# A helical minibinder against a sigma-70 factor

This site on the DNA-directed RNA polymerase sigma-70 factor from Gammaproteobacteria poses a problem of mixed chemistry. Aromatic and aliphatic side chains lie among lysines and exposed loop backbone, so a binder has to cover greasy surface while compensating any polar groups it takes away from water.

The target sequence: MFERSDETLIKQALKGKKSAWIALVKRYEKPLYNYALRMVSNPDDALDLMQDVFVAVFRNLSSFRGDSPFKGWLFKIAHYRCIEFYRKKKPTQSLDDSPEPEEIDDTACPEGSLSTGQQVIGIQNALQHLPMNQKLVVELKFFQHATFDEIAKQLGISVNTAKSRLYSGLDKLKEYVELDYV

The starting binder, 72 residues long: DEDEDEDEIMDEMERQFEALYERFWEVRARLAADDDDDDDAALEAELIQLQFDIIELMQKMAYYEEKNQENQ

Co-folded model of the target and the binder:
């Protein structure tokens, strides 16, 4: 089964070959949808996020330099679009200071329908309790198999910051899983 | 040679993580499909153990990579 490389598909897609773009989408739609399901709370939002990411990837494909694997670049765009998706769900902060609403979300995490009495148990529920910046690092490290150096480059943070976020995220995941089953 | 051994160890942990995560989703899907089965208690216990195993493996993988970066 001889598949064209990402580099080959990208070159062909940039020349306007639709079949090359379709092949890129087919290659990455499942991992991207699974990413979206981990990052947002419902399947309809996950589909919207995935579609938004592919639109952004298509619009920016000519900016891909090939200095790094395409998968990493694609998921960098996905992380940016995911952050923007969350901003749209909280459109009230026109000010940088975010001076008013109750800042309960920084620490408490979005608790969605997870506390509705149905024991929807598991690491997915625990991930929903993570701050977005920790959730992104956990996602990159374990589901995308990125190194700390790659995570730092993708998110525009220091390696030490990436490590700190990962360990804090893992501690919270462990805490939430233990609380659900004690 | 040491670099190859470290890559093989990390690759093995990544395969273990994928296997645990696949089993986690399989058990979760079976729980979602059942509505009144006594097997649910055993599946829930397995699900709980899988999640602790996944988290423990995540911690192990992160520690292993950090140690290797210090060694260069």
């Amino acid at each position: 089964m001889f598949e064209r490389s990402d580099e080959t598909l990208i070159k062909q897609a940039l020349k306007g070959k639709k079949s090359a773009w379709i092949a890129l989408v087919k290659r990455y739609e499942k991992p991207l949808y699974n990413y979206a399901l981990r990052m947002v709370s419902n399947p309809d939002d996950a589909l919207d996020l995935m579609q938004d990411v592919f639109v952004a990837v298509f619009r920016n494909l000519s900016s891909f330099r090939g200095d790094s694997p395409f998968k990493g670049w694609l998921f960098k765009i996905a992380h940016y679009r995911c952050i923007e998706f969350y901003r749209k769900k909280k459109p009230t902060q026109s000010l940088d200071d975010s001076p008013e609403p109750e800042e309960i979300d920084d620490t408490a995490c979005p608790e969605g329908s997870l506390s509705t009495g149905q024991q929807v148990i598991g690491i997915q529920n625990a991930l929903q309790h993570l701050p977005m910046n920790q959730k992104l690092v956990v996602e990159l490290k374990f589901f995308q198999h990125a190194t700390f150096d790659e995570i730092a480059k993708q998110l525009g943070i220091s390696v030490n910051t990436a490590k700190s976020r990962l360990y804090s995220g893992l501690d919270k995941l462990k805490e939430y899983v233990e609380l659900d089953y004690v | 040679d040491e670099d190859e051994d470290e890559d093989e160890i990390m690759d093995e942990m990544e395969r273990q993580f994928e296997a645990l995560y696949e089993r986690f989703w399989e058990v979760r899907a079976r729980l979602a499909a059942d509505d009144d089965d006594d097997d649910d208690a055993a599946l829930e216990a397995e699900l709980i153990q899988l999640q602790f195993d996944i988290i423990e493996l995540m911690q192990k993988m992160a520690y292993y990579e950090e140690k290797n970066q210090e060694n260069q």

Every verdict on binding comes from a predicted score for the interface, and the structures too are computed rather than measured.

In the starting model, the binder's first helix lies against target Phe142, Phe143 and His145 and reaches the stretch from Gly122 to Gln124. Its second helix follows the target surface from Tyr181 to Lys163. All target residues named here have numbers above 100, and all lower numbers belong to the binder. Each variant is built on the running best and compared with it.

## The polar contacts around Ile123 and Lys141

The first variant combines Glu14Arg and Gln51Met, and predicted affinity falls. Glu14, on the first helix, rests against target His145, while Gln51, on the second, hydrogen-bonds to Tyr181 and to the backbone of Gly122 and Ile123. Methionine cannot reproduce those bonds, and arginine reverses the charge beside the histidine. Either might matter, but the variant cannot be placed reliably on the target. The starting design stays.

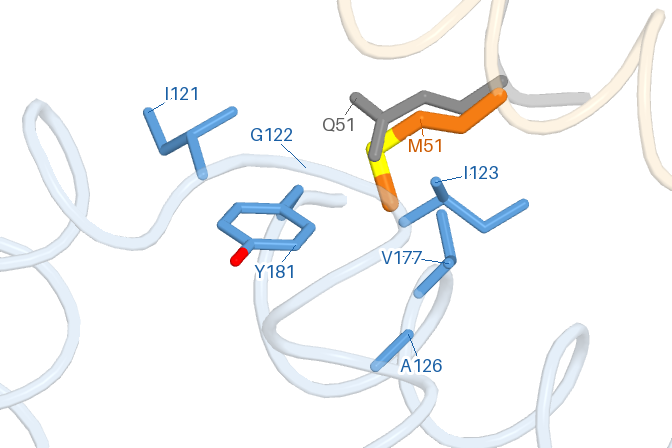
Gln51Met near target Gly122, Ile123 and Tyr181, with the old side chain gray, the new one orange and target residues blue. The close-ups each come from a single predicted structure, whose polar contacts are dashed; the description keeps to bonds found in a majority of the models.

Phe24Tyr with Glu65Asp is favored by the calculation. On the first helix, Tyr24 keeps the ring against Ile123, gives up Gly122 and adds a hydrogen bond to the Gln124 backbone. Late in the second helix, the shorter Asp65 retains the salt bridge to Lys141 and the packing against Phe148, though it lets go of Thr147 and the Phe148 backbone. Gln69 also gains a hydrogen bond to target Asp149. The credit cannot be divided, and both changes enter the running best.

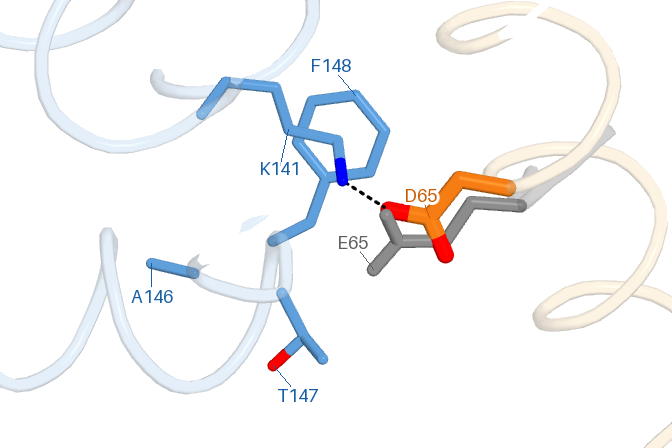
Glu65Asp with target Lys141, Thr147 and Phe148.

Gln51Leu and Met58Asn together leave predicted affinity about level. Leu51 trades the glutamine's hydrogen bonds for packing against Ile123 and Phe142. Met58, midway along the second helix, sits among Phe142, Phe143, Leu170 and Leu173, whereas Asn58 keeps only Leu170 and bonds to the Tyr167 backbone. The binder adopts a different pose, so this says little about either change in the original one. Neither is kept.

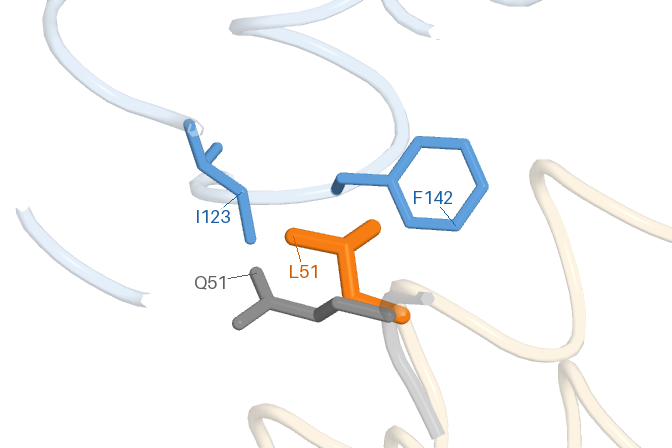
Gln51Leu beside target Ile123 and Phe142, with the old binder laid onto the new pose.

Asp65Asn, made alone, is predicted to be harmful. The amide is nearly the size of the carboxylate but has no charge, and the salt bridge to Lys141 dwindles to a glancing contact. Packing against Phe148 goes too, as do the contact of Glu66 with Tyr167 and the bond from Gln69 to Asp149. The likely reading is that, in this pose, pairing an acid with Lys141 steadies the end of the helix. Asp65 stays.

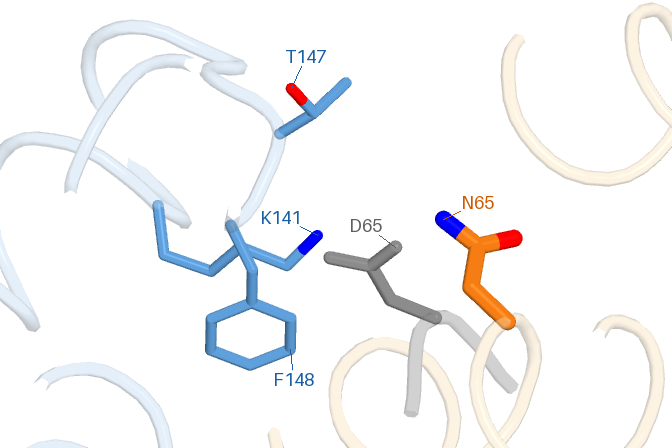
Asp65Asn with target Lys141, Thr147 and Phe148.

## The His145 edge

With Glu18Asn and Gln51Leu, predicted affinity falls steeply. In the running best, Glu18 on the first helix hydrogen-bonds to His145, and Gln51 to Tyr181 and the Ile123 backbone. No trustworthy pose emerges for the variant, which is dropped. Disturbing both polar sites may be too much, but Leu51 is tolerated alongside Asn58, so the leucine cannot simply take the blame.

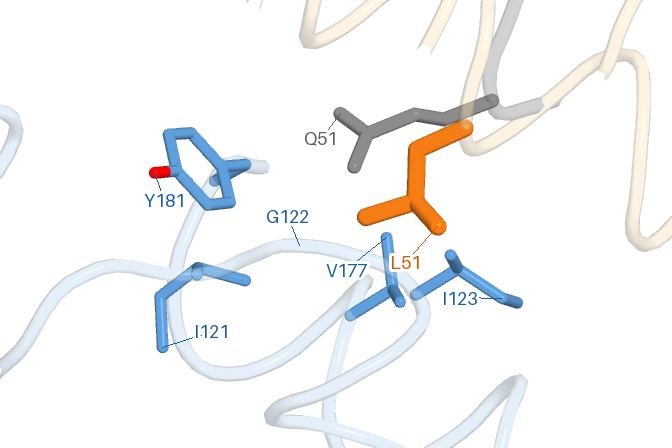
Gln51Leu near target Gly122, Ile123, Val177 and Tyr181.

A variant carrying Glu14Asp, Phe17Tyr, Glu18Arg and Tyr24Asn is inferior by the score. Asp14 and Asn24 find no lasting partner, and Arg18 only brushes His145. Where Phe17 lies against both Phe142 and Phe143, Tyr17 keeps just Phe142, adding a bond to its backbone. The first helix seems to loosen overall, which a new bond from Gln59 to target Asp171 does not offset. The running best stands.

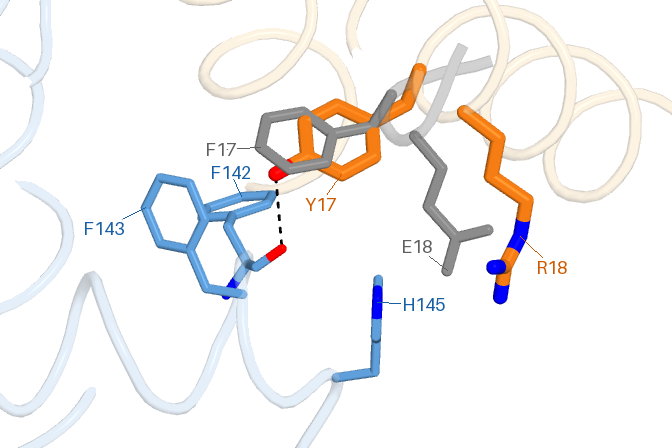
Phe17Tyr and Glu18Arg with target Phe142, Phe143 and His145.

## Tyr167 and the central hydrophobic patch

Tyr63Asp, a single change, is predicted to be helpful. The tyrosine, on the second helix, hardly reaches target Tyr167, whereas Asp63 hydrogen-bonds to it through both side chain and backbone. Gln59 also picks up a hydrogen bond to Lys174. A compact acceptor plausibly suits the target's phenolic hydroxyl better than a bulky, poorly engaged ring does. Asp63 joins the running best.

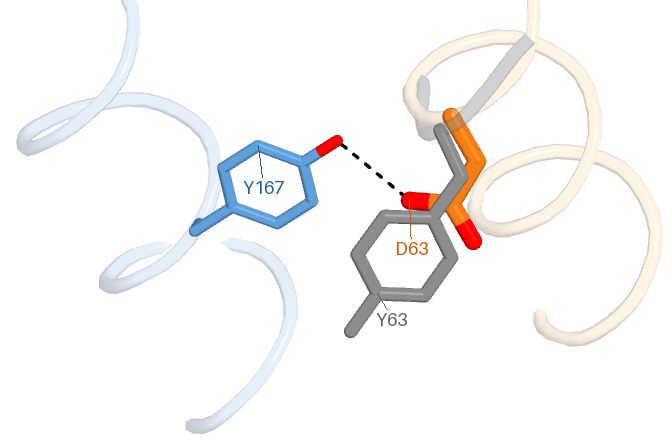
Tyr63Asp beside target Tyr167.

The combination of Trp25His, Arg28Asn, Met58Leu and Gln59Thr is strongly disfavored by the calculation. Trp25 and Arg28 lean on Gln124 from the first helix, and their smaller replacements merely graze the target. Branched Leu58 holds Phe142 and Leu170 but misses Phe143 and Leu173, which the flexible methionine reaches, and Thr59 loses the bond to Lys174. Contact thins on both helices, so no single cause stands out, and none of these changes is kept.

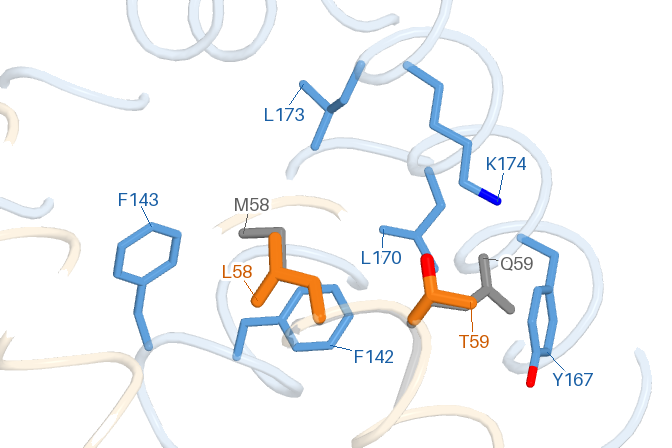
Met58Leu and Gln59Thr among target Phe142, Phe143, Leu170, Leu173 and Lys174.

Phe17Thr paired with Gln51Ser is predicted to be harmless. Thr17 gives up the contact with Phe142 and Phe143, but Ser51 preserves the bond to the Ile123 backbone and adds packing against Val177. Binder Glu44 and Ile48 settle against Ile121, and Tyr24 against Ile123, while Gln59 and Asp65 lose hydrogen bonds. Gains and losses may roughly cancel, and the running best is unchanged.

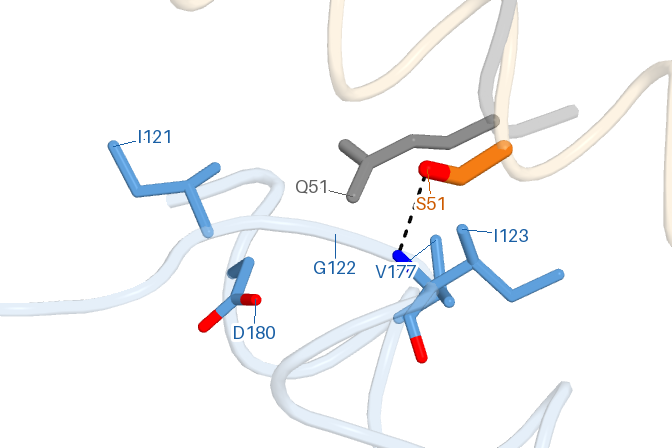
Gln51Ser with target Ile121, Gly122, Ile123 and Val177.

When Phe17Leu is made alone, predicted affinity falls sharply. Leucine still meets Phe142 but loses Phe143, and farther off Asp65 releases Thr147 and the Phe148 backbone, contacts it has regained in the running best. A ring may span the target's phenylalanines better. Yet Thr17 loses both at no net cost in the company of Ser51, so the local contacts do not fully explain so large a drop. Phe17 is retained.

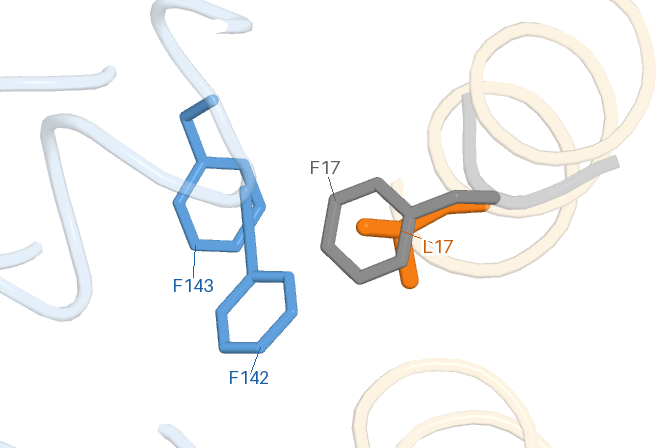
Phe17Leu with target Phe142 and Phe143.

Ile54Leu, Gln59Asp, Met61Tyr and Asp65Leu, all on the second helix, are together disfavored by the calculation. Locally they look reasonable: Leu54 stays on Ile123, Asp59 forms a salt bridge with Lys174, and Tyr61 extends from Phe142 to Leu166 and Leu170. Leu65 exchanges the Lys141 salt bridge for wider packing that takes in Leu166 and Tyr167. But the pose shifts, Glu14 leaves His145 to pair with Lys141, and Gln51 loses its backbone bond. The added packing apparently fails to pay for the rearrangement, and the variant is set aside.

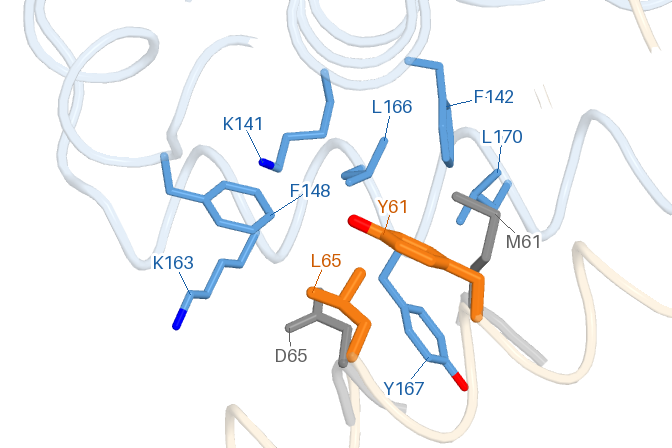
Asp65Leu and Met61Tyr among target Lys141, Phe142, Phe148, Leu166 and Leu170, with the old binder laid onto the new pose.

Glu14Asp with Ala62Gln is far inferior by the score. Ala62 sits directly against Tyr167 and bonds to it through the backbone, so a glutamine may lack room, while the shorter Asp14 may fall short of His145. Both ideas are guesses, since the variant has no dependable pose, and neither change is carried forward.

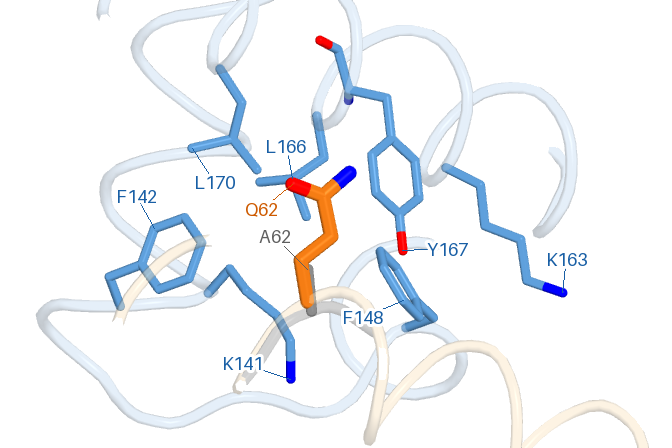
Ala62Gln near target Leu166, Tyr167 and Leu170, with the variant laid onto the earlier design's pose.

## The Ile123 surface and the outer rim

Next come Glu14Asn, Tyr21Trp, Asp40Arg and Ile55Leu, and predicted affinity rises. On the first helix, Trp21 keeps the tyrosine's contact with Phe143 and stretches to Ile123. Asn14 still lies against His145. On the second helix, Leu55 meets Ile123, Leu173, Lys174 and Val177 as the isoleucine does, and position 40 has no persistent target contact before or after. The larger ring bridging hydrophobic residues is an attractive explanation, though no variant isolates it. All four changes pass into the running best.

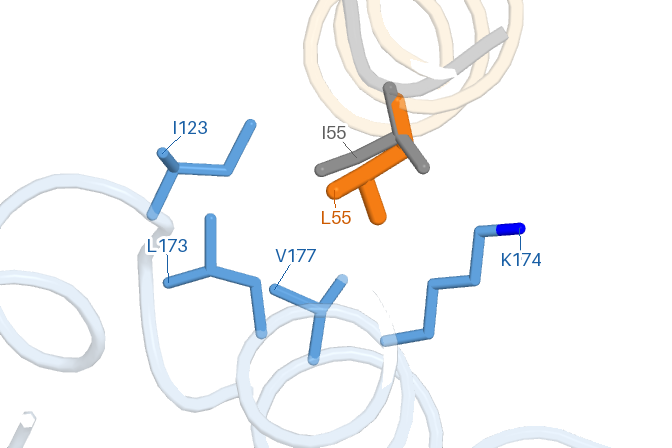
Ile55Leu among target Ile123, Leu173, Lys174 and Val177.

Tyr24His, Glu44Lys, Ile48Ala and Asp65Pro make a variant that is about equal by the score. His24 packs against Ile123 but lacks the tyrosine's bonds to Glu111 and the target backbone. Lys44 abandons Leu114 and Ser115, Ala48 leaves Leu114 and Tyr181, Pro65 disengages, and Arg28 loses its salt bridge to Glu111. In the shifted pose Glu66 takes over the pairing with Lys141, which may compensate in part, but the contacts do not explain why so much loss costs so little. The running best remains.

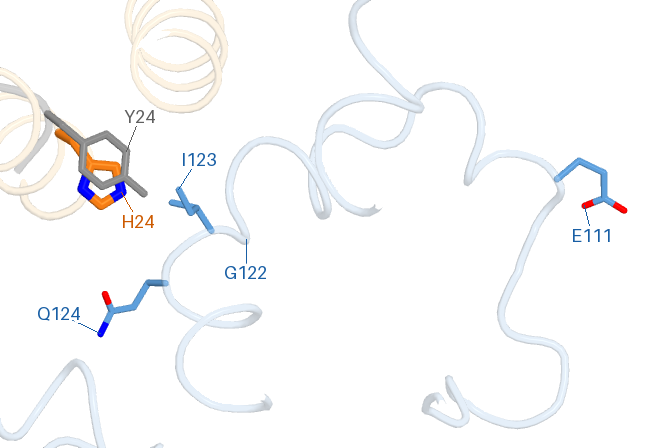
Tyr24His with target Glu111, Gly122, Ile123 and Gln124.

Glu18Asp and Gln59Asn, each a shortening by one methylene, are roughly neutral in the calculation. Asp18 still hydrogen-bonds to His145, while Asn59 loses Lys174 and only skims Leu170. Extra packing of Tyr24 against Ile123 and Gln124 may make up the difference. These changes are not adopted.

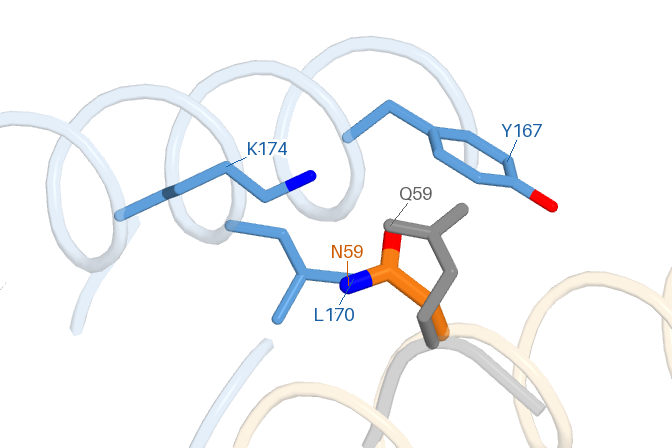
Gln59Asn near target Tyr167, Leu170 and Lys174.

## The interface as a whole

The best design carries Glu14Asn, Tyr21Trp, Phe24Tyr, Asp40Arg, Ile55Leu, Tyr63Asp and Glu65Asp. It is far superior to the start by the score, and its interface is predicted with confidence.

Its sequence: DEDEDEDEIMDEMNRQFEALWERYWEVRARLAADDDDDDRAALEAELIQLQFDILELMQKMADYDEKNQENQ

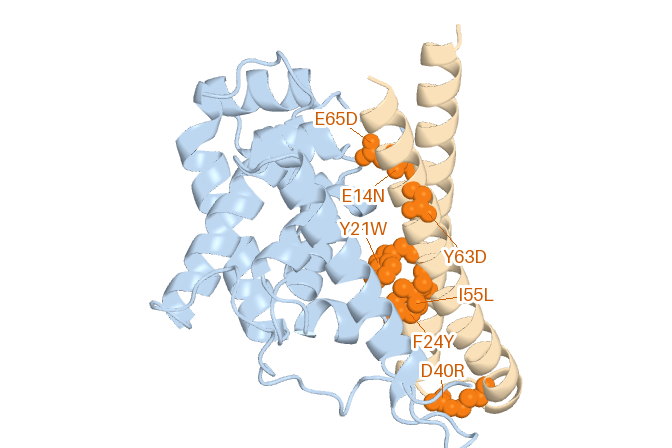
The whole final complex, with the target pale blue, the binder pale orange and side chains that differ from the start as orange spheres.

The predictions favor a broad hydrophobic center. Binder Phe17 and Trp21 lay aromatic rings across target Phe142, Phe143 and Ile123, while Ile54, Leu55, Met58 and Met61 extend the nonpolar cover toward Leu170, Leu173 and Val177.

Around that center they favor polar groups with specific partners. The clearest evidence, from single changes, supports short acids at binder position 63 for target Tyr167 and at 65 for Lys141, although a shifted pose can supply the latter acid from position 66. Less directly, they support tyrosine at 24, glutamine or serine at 51 for the Ile123 backbone, an acid at 18 for His145, and a small residue at 62.

The calculation argues most directly against leucine at 17 and a neutral amide at 65. Combined changes also counsel against enlarging Ala62, trimming several contacting side chains at once, or disturbing the contacts with His145 and the Ile123 backbone together.